Client: The target is the phage head-tail adapter protein from Enterococcus.

Target sequence: MNELTWDDEVTLLTDVYTEDKLGQPIKGTPKKEIVCCCKRPIGRSDHWAAGQNGIKLQQILIVHPYEYDGQATLIYEGEKLRVVDTYPINQEELELKCTQKIGDQNG

Starting minibinder: NELSIEEIESLLERIEQAVENGEVEEYRRLLEALGMYLKEQAKRRDSPYSPEEIAEYTKRAKRLTREMYAIRREQRRAAAQQ

Folding the sequences together gives this model.
Amino acid sequence: MNELTWDDEVTLLTDVYTEDKLGQPIKGTPKKEIVCCCKRPIGRSDHWAAGQNGIKLQQILIVHPYEYDGQATLIYEGEKLRVVDTYPINQEELELKCTQKIGDQNG
Amino acid sequence: NELSIEEIESLLERIEQAVENGEVEEYRRLLEALGMYLKEQAKRRDSPYSPEEIAEYTKRAKRLTREMYAIRREQRRAAAQQ
């Protein structure tokens, strides 16, 4: 019995760029897409591997592979997180390993 | 064996009707397959579909996925209260 319930949602953020008169990119408001997800507990090996790179994982989320387009940033439970790694578990499950984005917390 | 525009529209309409009727388990795998098909077409330089068509169909497929799983969650919650 390993079927996921898909009971949660996450907002994926895609950067949007325009150009100035010189063809230089200007960053606009990110595009938002809400997709289904499940959260997964962060295991000891996940913490250890991320810690080797100086990263503290905040959340692991499972999404459908066809709904994920490589977005580096997402909002989950009101927090903006950065996707630091992905892992395809199977055809229906893609694991997103997320860390807290610096500067998004008050204080 | 690429799908015609008419075939993609027909599949989406069938899934939309099934979601509206609450018959979501019958079409879950079909929606996943269509979503993966569209994602692969978006990677191709020689796809028979315009980028705008792929984006439109992908947006519809993603919306239907959220609606289908929302209905599925309600049905499973209701069944668990039996």

Consultant: Every structure and binding outcome we discuss is computed by a model rather than measured.

Client: What do the binder mutations R29W and K39N do?

Consultant: R29 forms a salt bridge with target E92, while K39 touches target Y66, hydrogen-bonds to the Y68 backbone and pairs with D69. The variant is predicted to bind about as well as the start, which remains our reference, the best design so far. W29 finds no lasting partner and N39 keeps only Y66; a new bridge from binder R76 to target D7 may compensate.

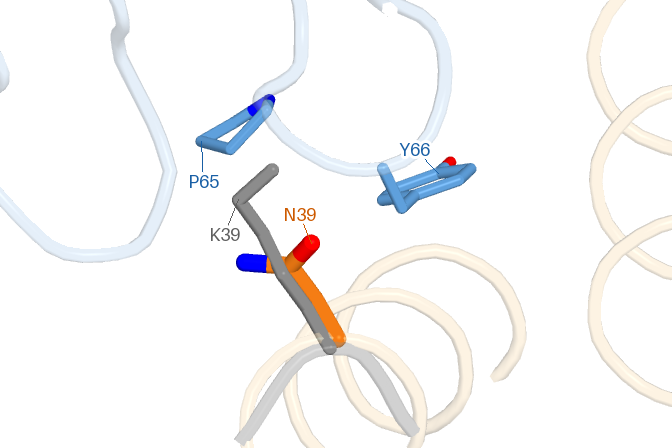
K39N near target P65 and Y66, with the old side chain gray, the new one orange and target residues blue. These views use one predicted model apiece and draw its polar contacts as dashes; the discussion ignores those that don't recur across predictions.

Client: And R28K with E32Y?

Consultant: R28 pairs with target E3; E32 lies against target Y66 and the like-charged E92. Predicted binding is essentially unchanged. K28 bridges to target E3 and E92, and Y32 hydrogen-bonds to target H64, without evident benefit.

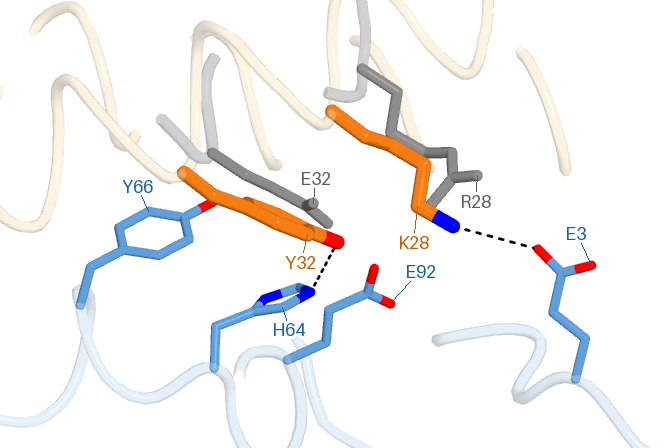
E32Y and R28K with target E3, H64, Y66 and E92.

Client: What about G35A and Y69E?

Consultant: G35 grazes target Y66, and Y69 rests on target W6, C36 and H64. This pair underperforms in silico, with no reliable placement. Swapping an aromatic ring for a carboxylate plausibly costs packing, though G35A may contribute.

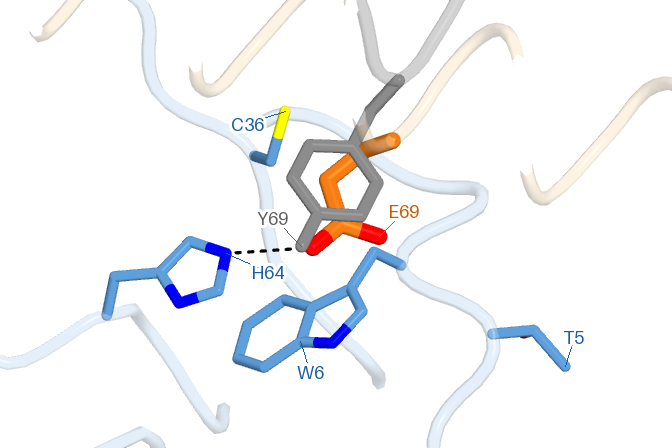
Y69E beside target T5, W6, C36 and H64.

Client: G35T together with K39A?

Consultant: Both original residues adjoin target Y66, with K39 also holding Y68 and D69. The design is predicted to bind worse. Its pose is uncertain, so crowding by threonine and loss of lysine's polar contacts are only possible explanations.

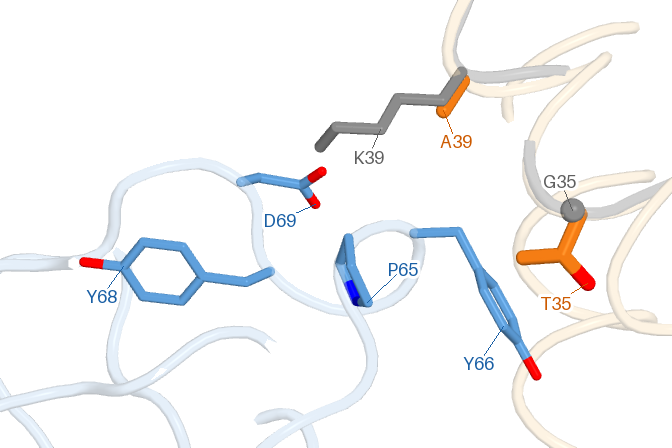
K39A and G35T, overlaid on the earlier pose, near target Y66, Y68 and D69.

Client: How do R28Y and K39R fare?

Consultant: R28 and K39 pair with target E3 and D69, respectively. The variant matches the reference in silico. Y28 has no stable contact, while R39 lies against target P65 and Y66 and bonds to the P65 backbone, so neither original bridge seems essential here.

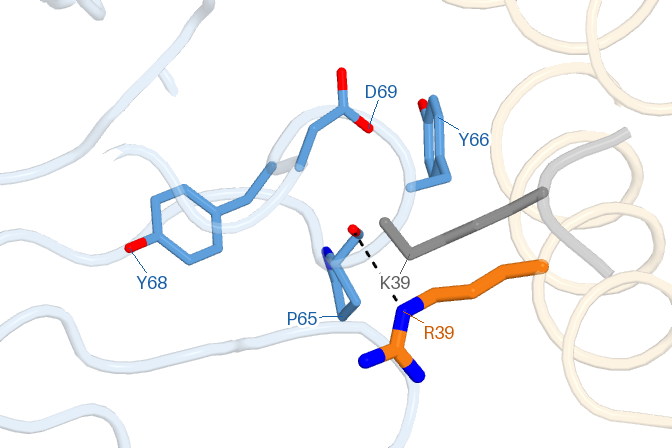
K39R with target P65, Y66, Y68 and D69.

Client: What happens with L31F and R66L?

Consultant: L31 only brushes target Y66, whereas R66 leans on target I34 and C36. Predicted binding is far worse, and no dependable pose emerges. Leucine may lack the reach and charge this acidic target favors, but the bulkier F31 could also be responsible.

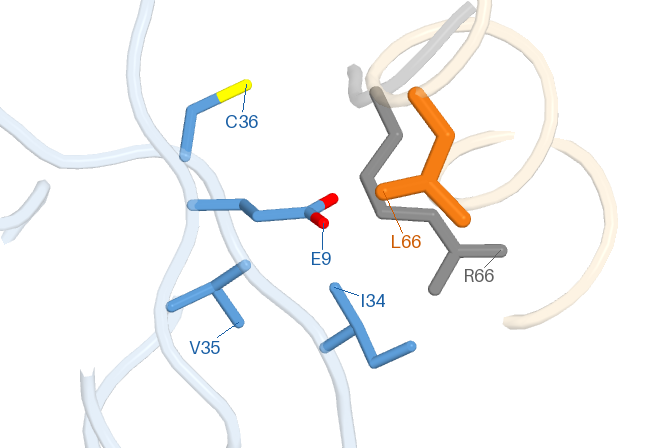
R66L near target E9, I34, V35 and C36.

Client: And G35I plus T65Y?

Consultant: G35 skims target Y66; T65 hydrogen-bonds to that tyrosine and touches target E67. The combination underperforms in silico. The binder cannot be placed with confidence, perhaps because larger side chains leave that tyrosine too little room.

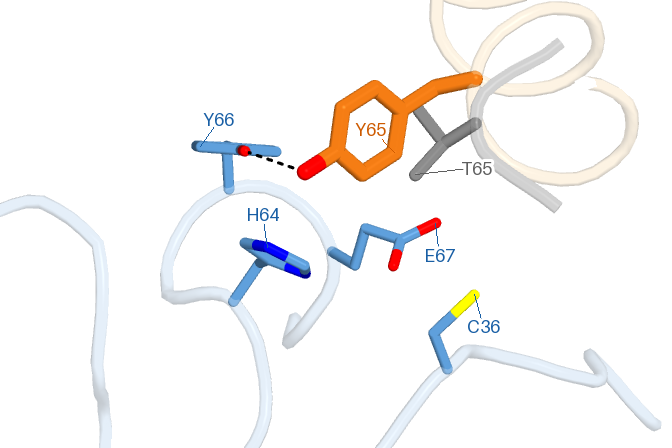
T65Y among target C36, H64, Y66 and E67.

Client: R28L with E32A?

Consultant: R28 reaches target E3, and E32 meets target Y66 and E92. This version is predicted to bind much like the reference. L28 disengages and A32 touches E92. Any relief from repulsion may be offset as binder E25 approaches target E3.

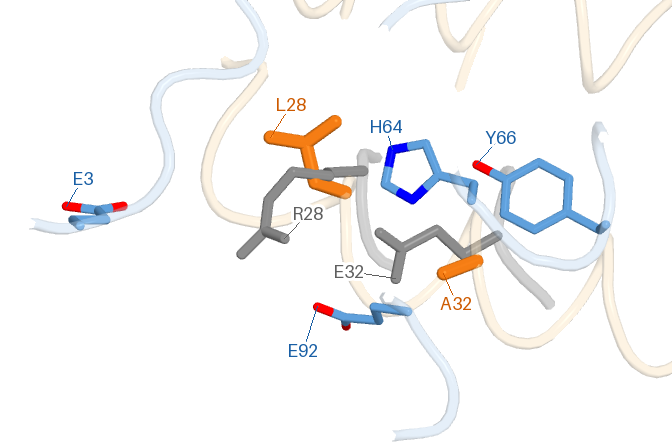
E32A and R28L near target E3, H64, Y66 and E92.

Client: Suppose R28Y comes with K62L?

Consultant: R28 pairs with target E3, while K62 bridges target E33 and D69 and touches E67. The result is predicted to bind far worse, with no trustworthy pose. Since R28Y is tolerated alongside K39R, losing K62's positive charge between those acids is the likelier cause.

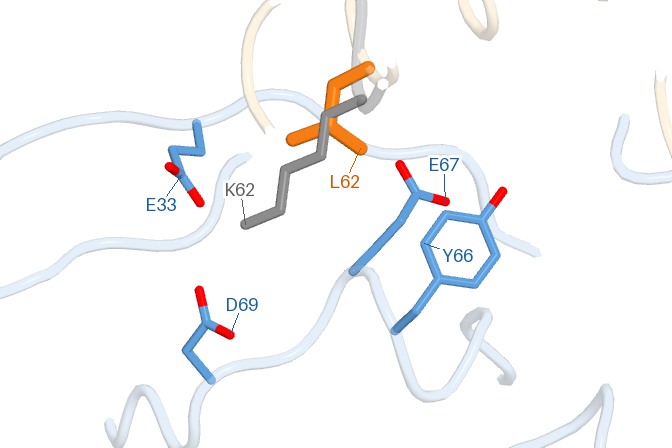
K62L, overlaid on the earlier pose, with target E33, Y66, E67 and D69.

Client: What about R14I and E32V?

Consultant: R14, on the first helix, has no regular target partner; E32, on the second, sits by target Y66 and E92. This design outperforms the reference by a wide margin in silico, and both mutations carry forward. V32 nestles against target H64 and E92, and binder A61 gains packing and a backbone hydrogen bond with target Y66. Removing the acid seems insufficient, given the alanine and tyrosine rounds. A branched hydrophobic side chain may fit better, although R14I's share is unknown.

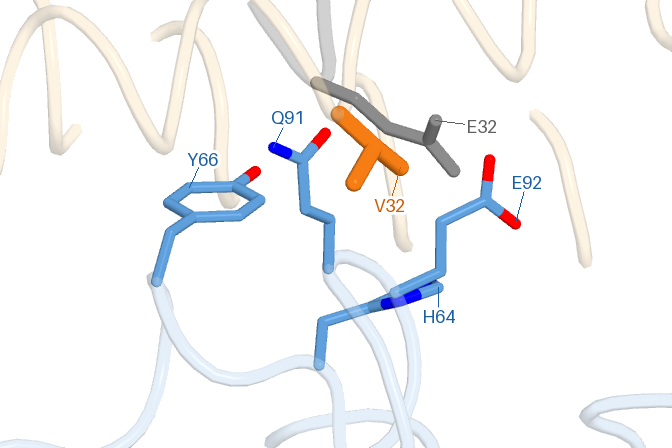
E32V beside target H64, Y66, Q91 and E92.

Client: From there, R28A and R66Y?

Consultant: In the new reference, R28 pairs with target E92, and R66 pairs with target E9 while touching I34 and C36. The variant underperforms heavily in silico. A28 loses contact, and Y66 lies against E9 and I34 without a salt bridge. Losing charge pairing at either site could explain it.

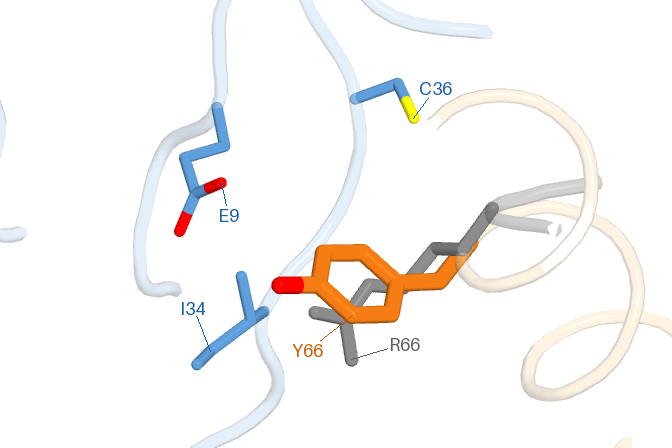
R66Y with target E9, I34 and C36.

Client: How about G35L with R72N?

Consultant: G35 just reaches target Y66, and R72 hydrogen-bonds to the backbone of target L4 and T5. Binding is predicted to be worse. L35 contacts target Y66 and E67, but N72 seems too short to reach, and binder R28 and V32 lose target E92 and H64, respectively. Either mutation could be at fault.

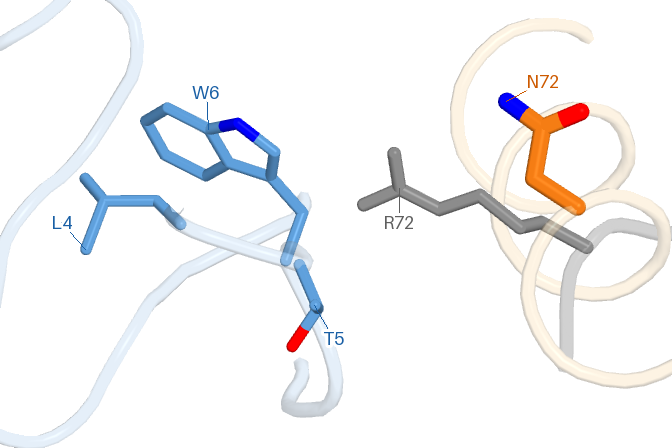
R72N near target L4, T5 and W6.

Client: And V32L plus M68L?

Consultant: V32 touches target H64 and E92; M68, on the third helix, makes no persistent target contact. The pair is predicted to bind better and becomes the reference. L32 keeps valine's partners and adds target Y66, while binder K39 settles against target P65. Leucine's extra length probably helps, but M68L may too.

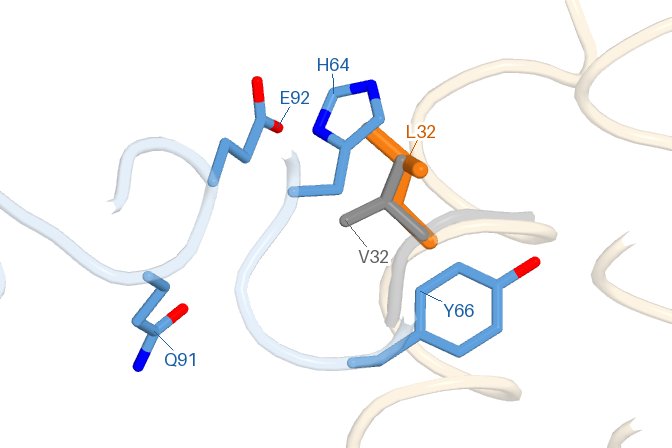
V32L among target H64, Y66, Q91 and E92.

Client: What do R28M and R76K give?

Consultant: R28 forms a salt bridge with target E92, as R76 does with target D7. In silico, the variant underperforms. K76 retains its bridge while M28 has no lasting contact, which tentatively points to the lost charge at binder position 28.

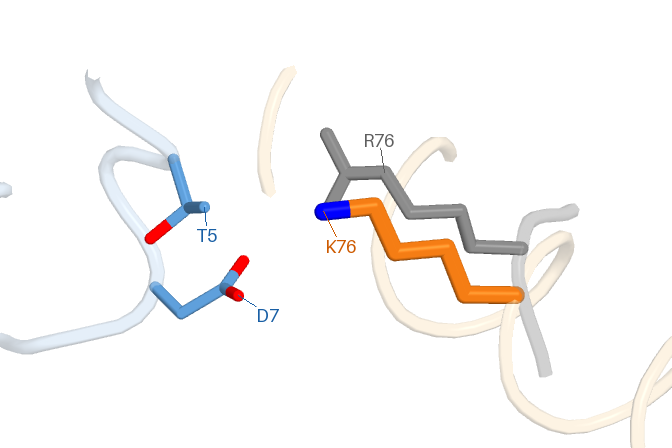
R76K beside target T5 and D7.

Client: E13D and E52A?

Consultant: Neither glutamate, on the first and third helices, consistently touches the target. Predicted binding holds level, so the reference stays. The replacements also sit outside the interface, which likely explains it.

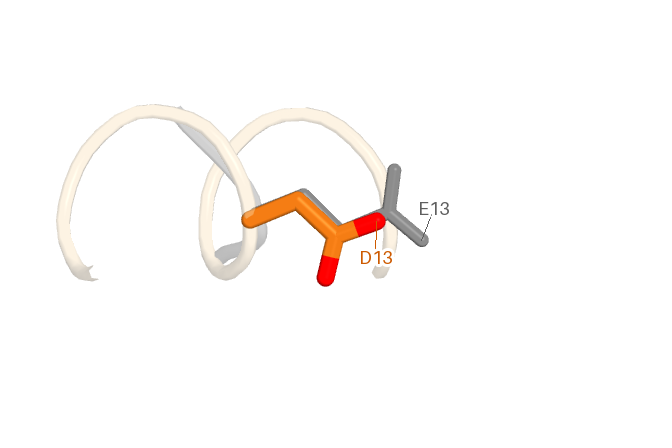
E13D, with no target residue close enough to draw.

Client: What about L32F with R72K?

Consultant: L32 lies against target H64, Y66 and E92, and R72 bonds to the backbone of target T5. This design is predicted to bind far worse. F32 keeps the same neighbors, but K72 loses its hold. Arginine's longer, forked side chain may be needed there, though a poorly fitting ring cannot be excluded.

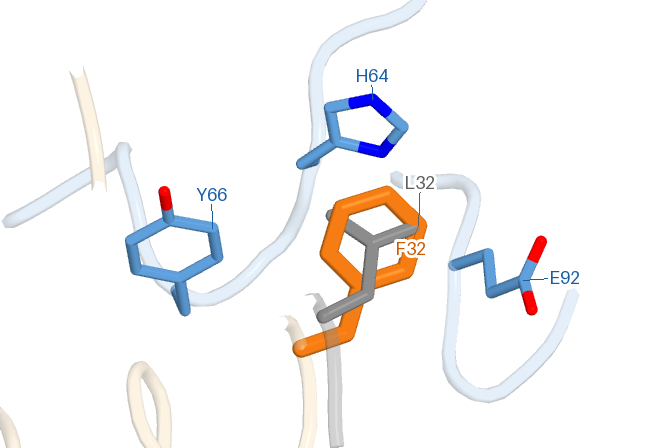
L32F against target H64, Y66 and E92.

Client: And E7Q with A33S?

Consultant: E7, on the first helix, and A33, on the second, lack stable target contacts. The round is a tie in silico. Q7 and S33 stay out of contact too, and neither is kept.

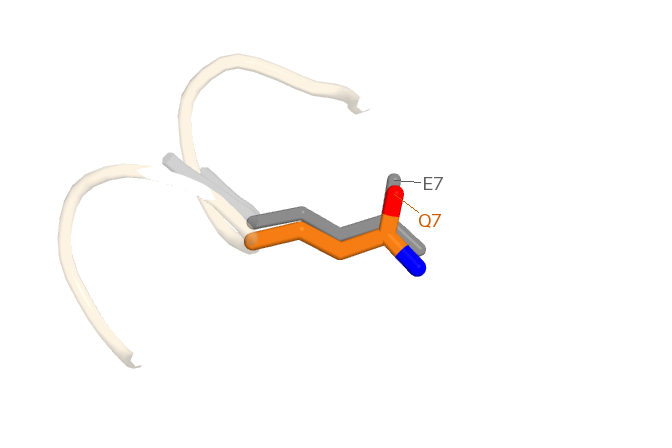
E7Q, with no target residue within drawing range.

Client: How do E2D and I8V do?

Consultant: Binder E2 sits in a loop and I8 in the first helix, neither engaging the target. Predicted binding is about the same. The new residues remain uninvolved, and binder K39 slips off target P65, suggesting that contact matters little.

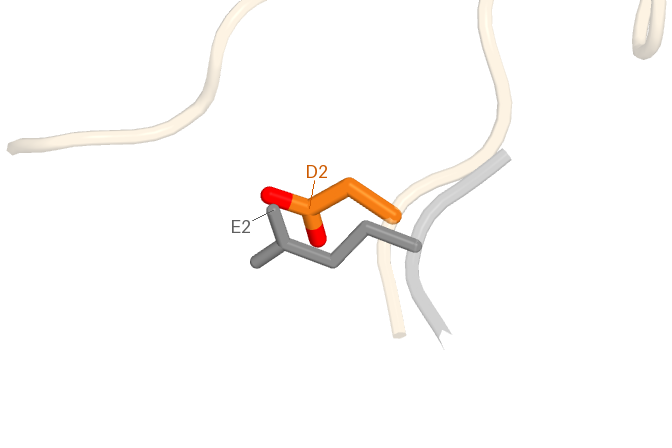
E2D, with no target residue near enough to show.

Client: And K39L with R76K?

Consultant: K39 touches target P65 and Y66, bonds to the Y68 backbone and pairs with D69; R76 pairs with target D7. The variant underperforms in silico. L39 keeps only the packing, K76 shifts to the backbone of target T5, and binder A61 and K62 lose their backbone hydrogen bonds with target Y66. These polar losses probably outweigh a new bridge from binder R73 to target E9.

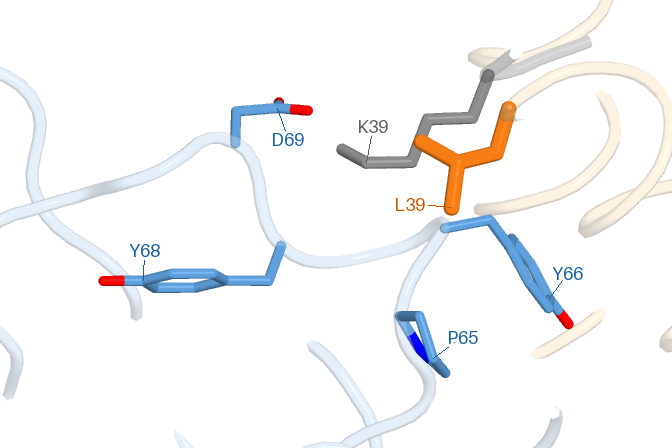
K39L near target P65, Y66, Y68 and D69.

Client: Which design is best overall?

Consultant: The one carrying R14I, E32L and M68L. It is predicted to bind far better than the start, with a confidently modelled interface.

Final sequence: NELSIEEIESLLEIIEQAVENGEVEEYRRLLLALGMYLKEQAKRRDSPYSPEEIAEYTKRAKRLTRELYAIRREQRRAAAQQ

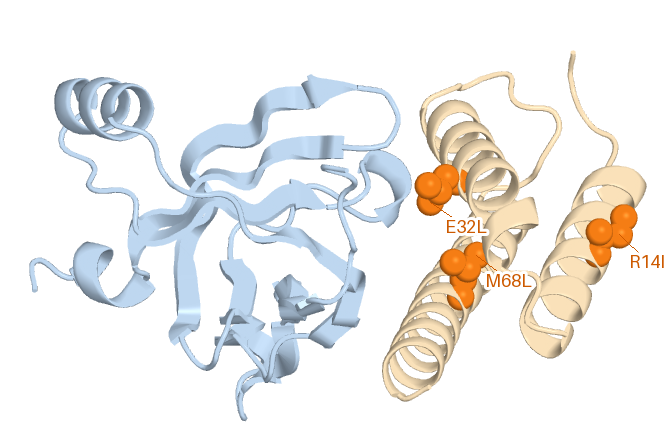
The final complex, with the target pale blue, the binder pale orange and side chains that differ from the start as orange spheres.

Client: So what does this target want from a binder?

Consultant: The predictions favor a snug seat for target Y66, built from binder L32, M36, K39, T58, A61, K62 and T65, with binder Y69 covering target W6, C36 and H64 nearby. The best designs have a medium aliphatic side chain, especially leucine, at binder position 32.

Around that core, they favor positive charges facing the target's acids: binder R28 with target E92, K39 with D69, K62 with E33 and D69, R66 with E9, and R76 with D7. Binder R72 adds a hydrogen bond to the target backbone.

On the binder, they argue against removing the charge at 62 or 66, shortening R72, making 69 acidic, or enlarging G35 or T65. Positions 28 and 39 tolerate change in the starting design but appear less forgiving in the improved ones. Because every mutation comes with a partner, each of these preferences remains an inference.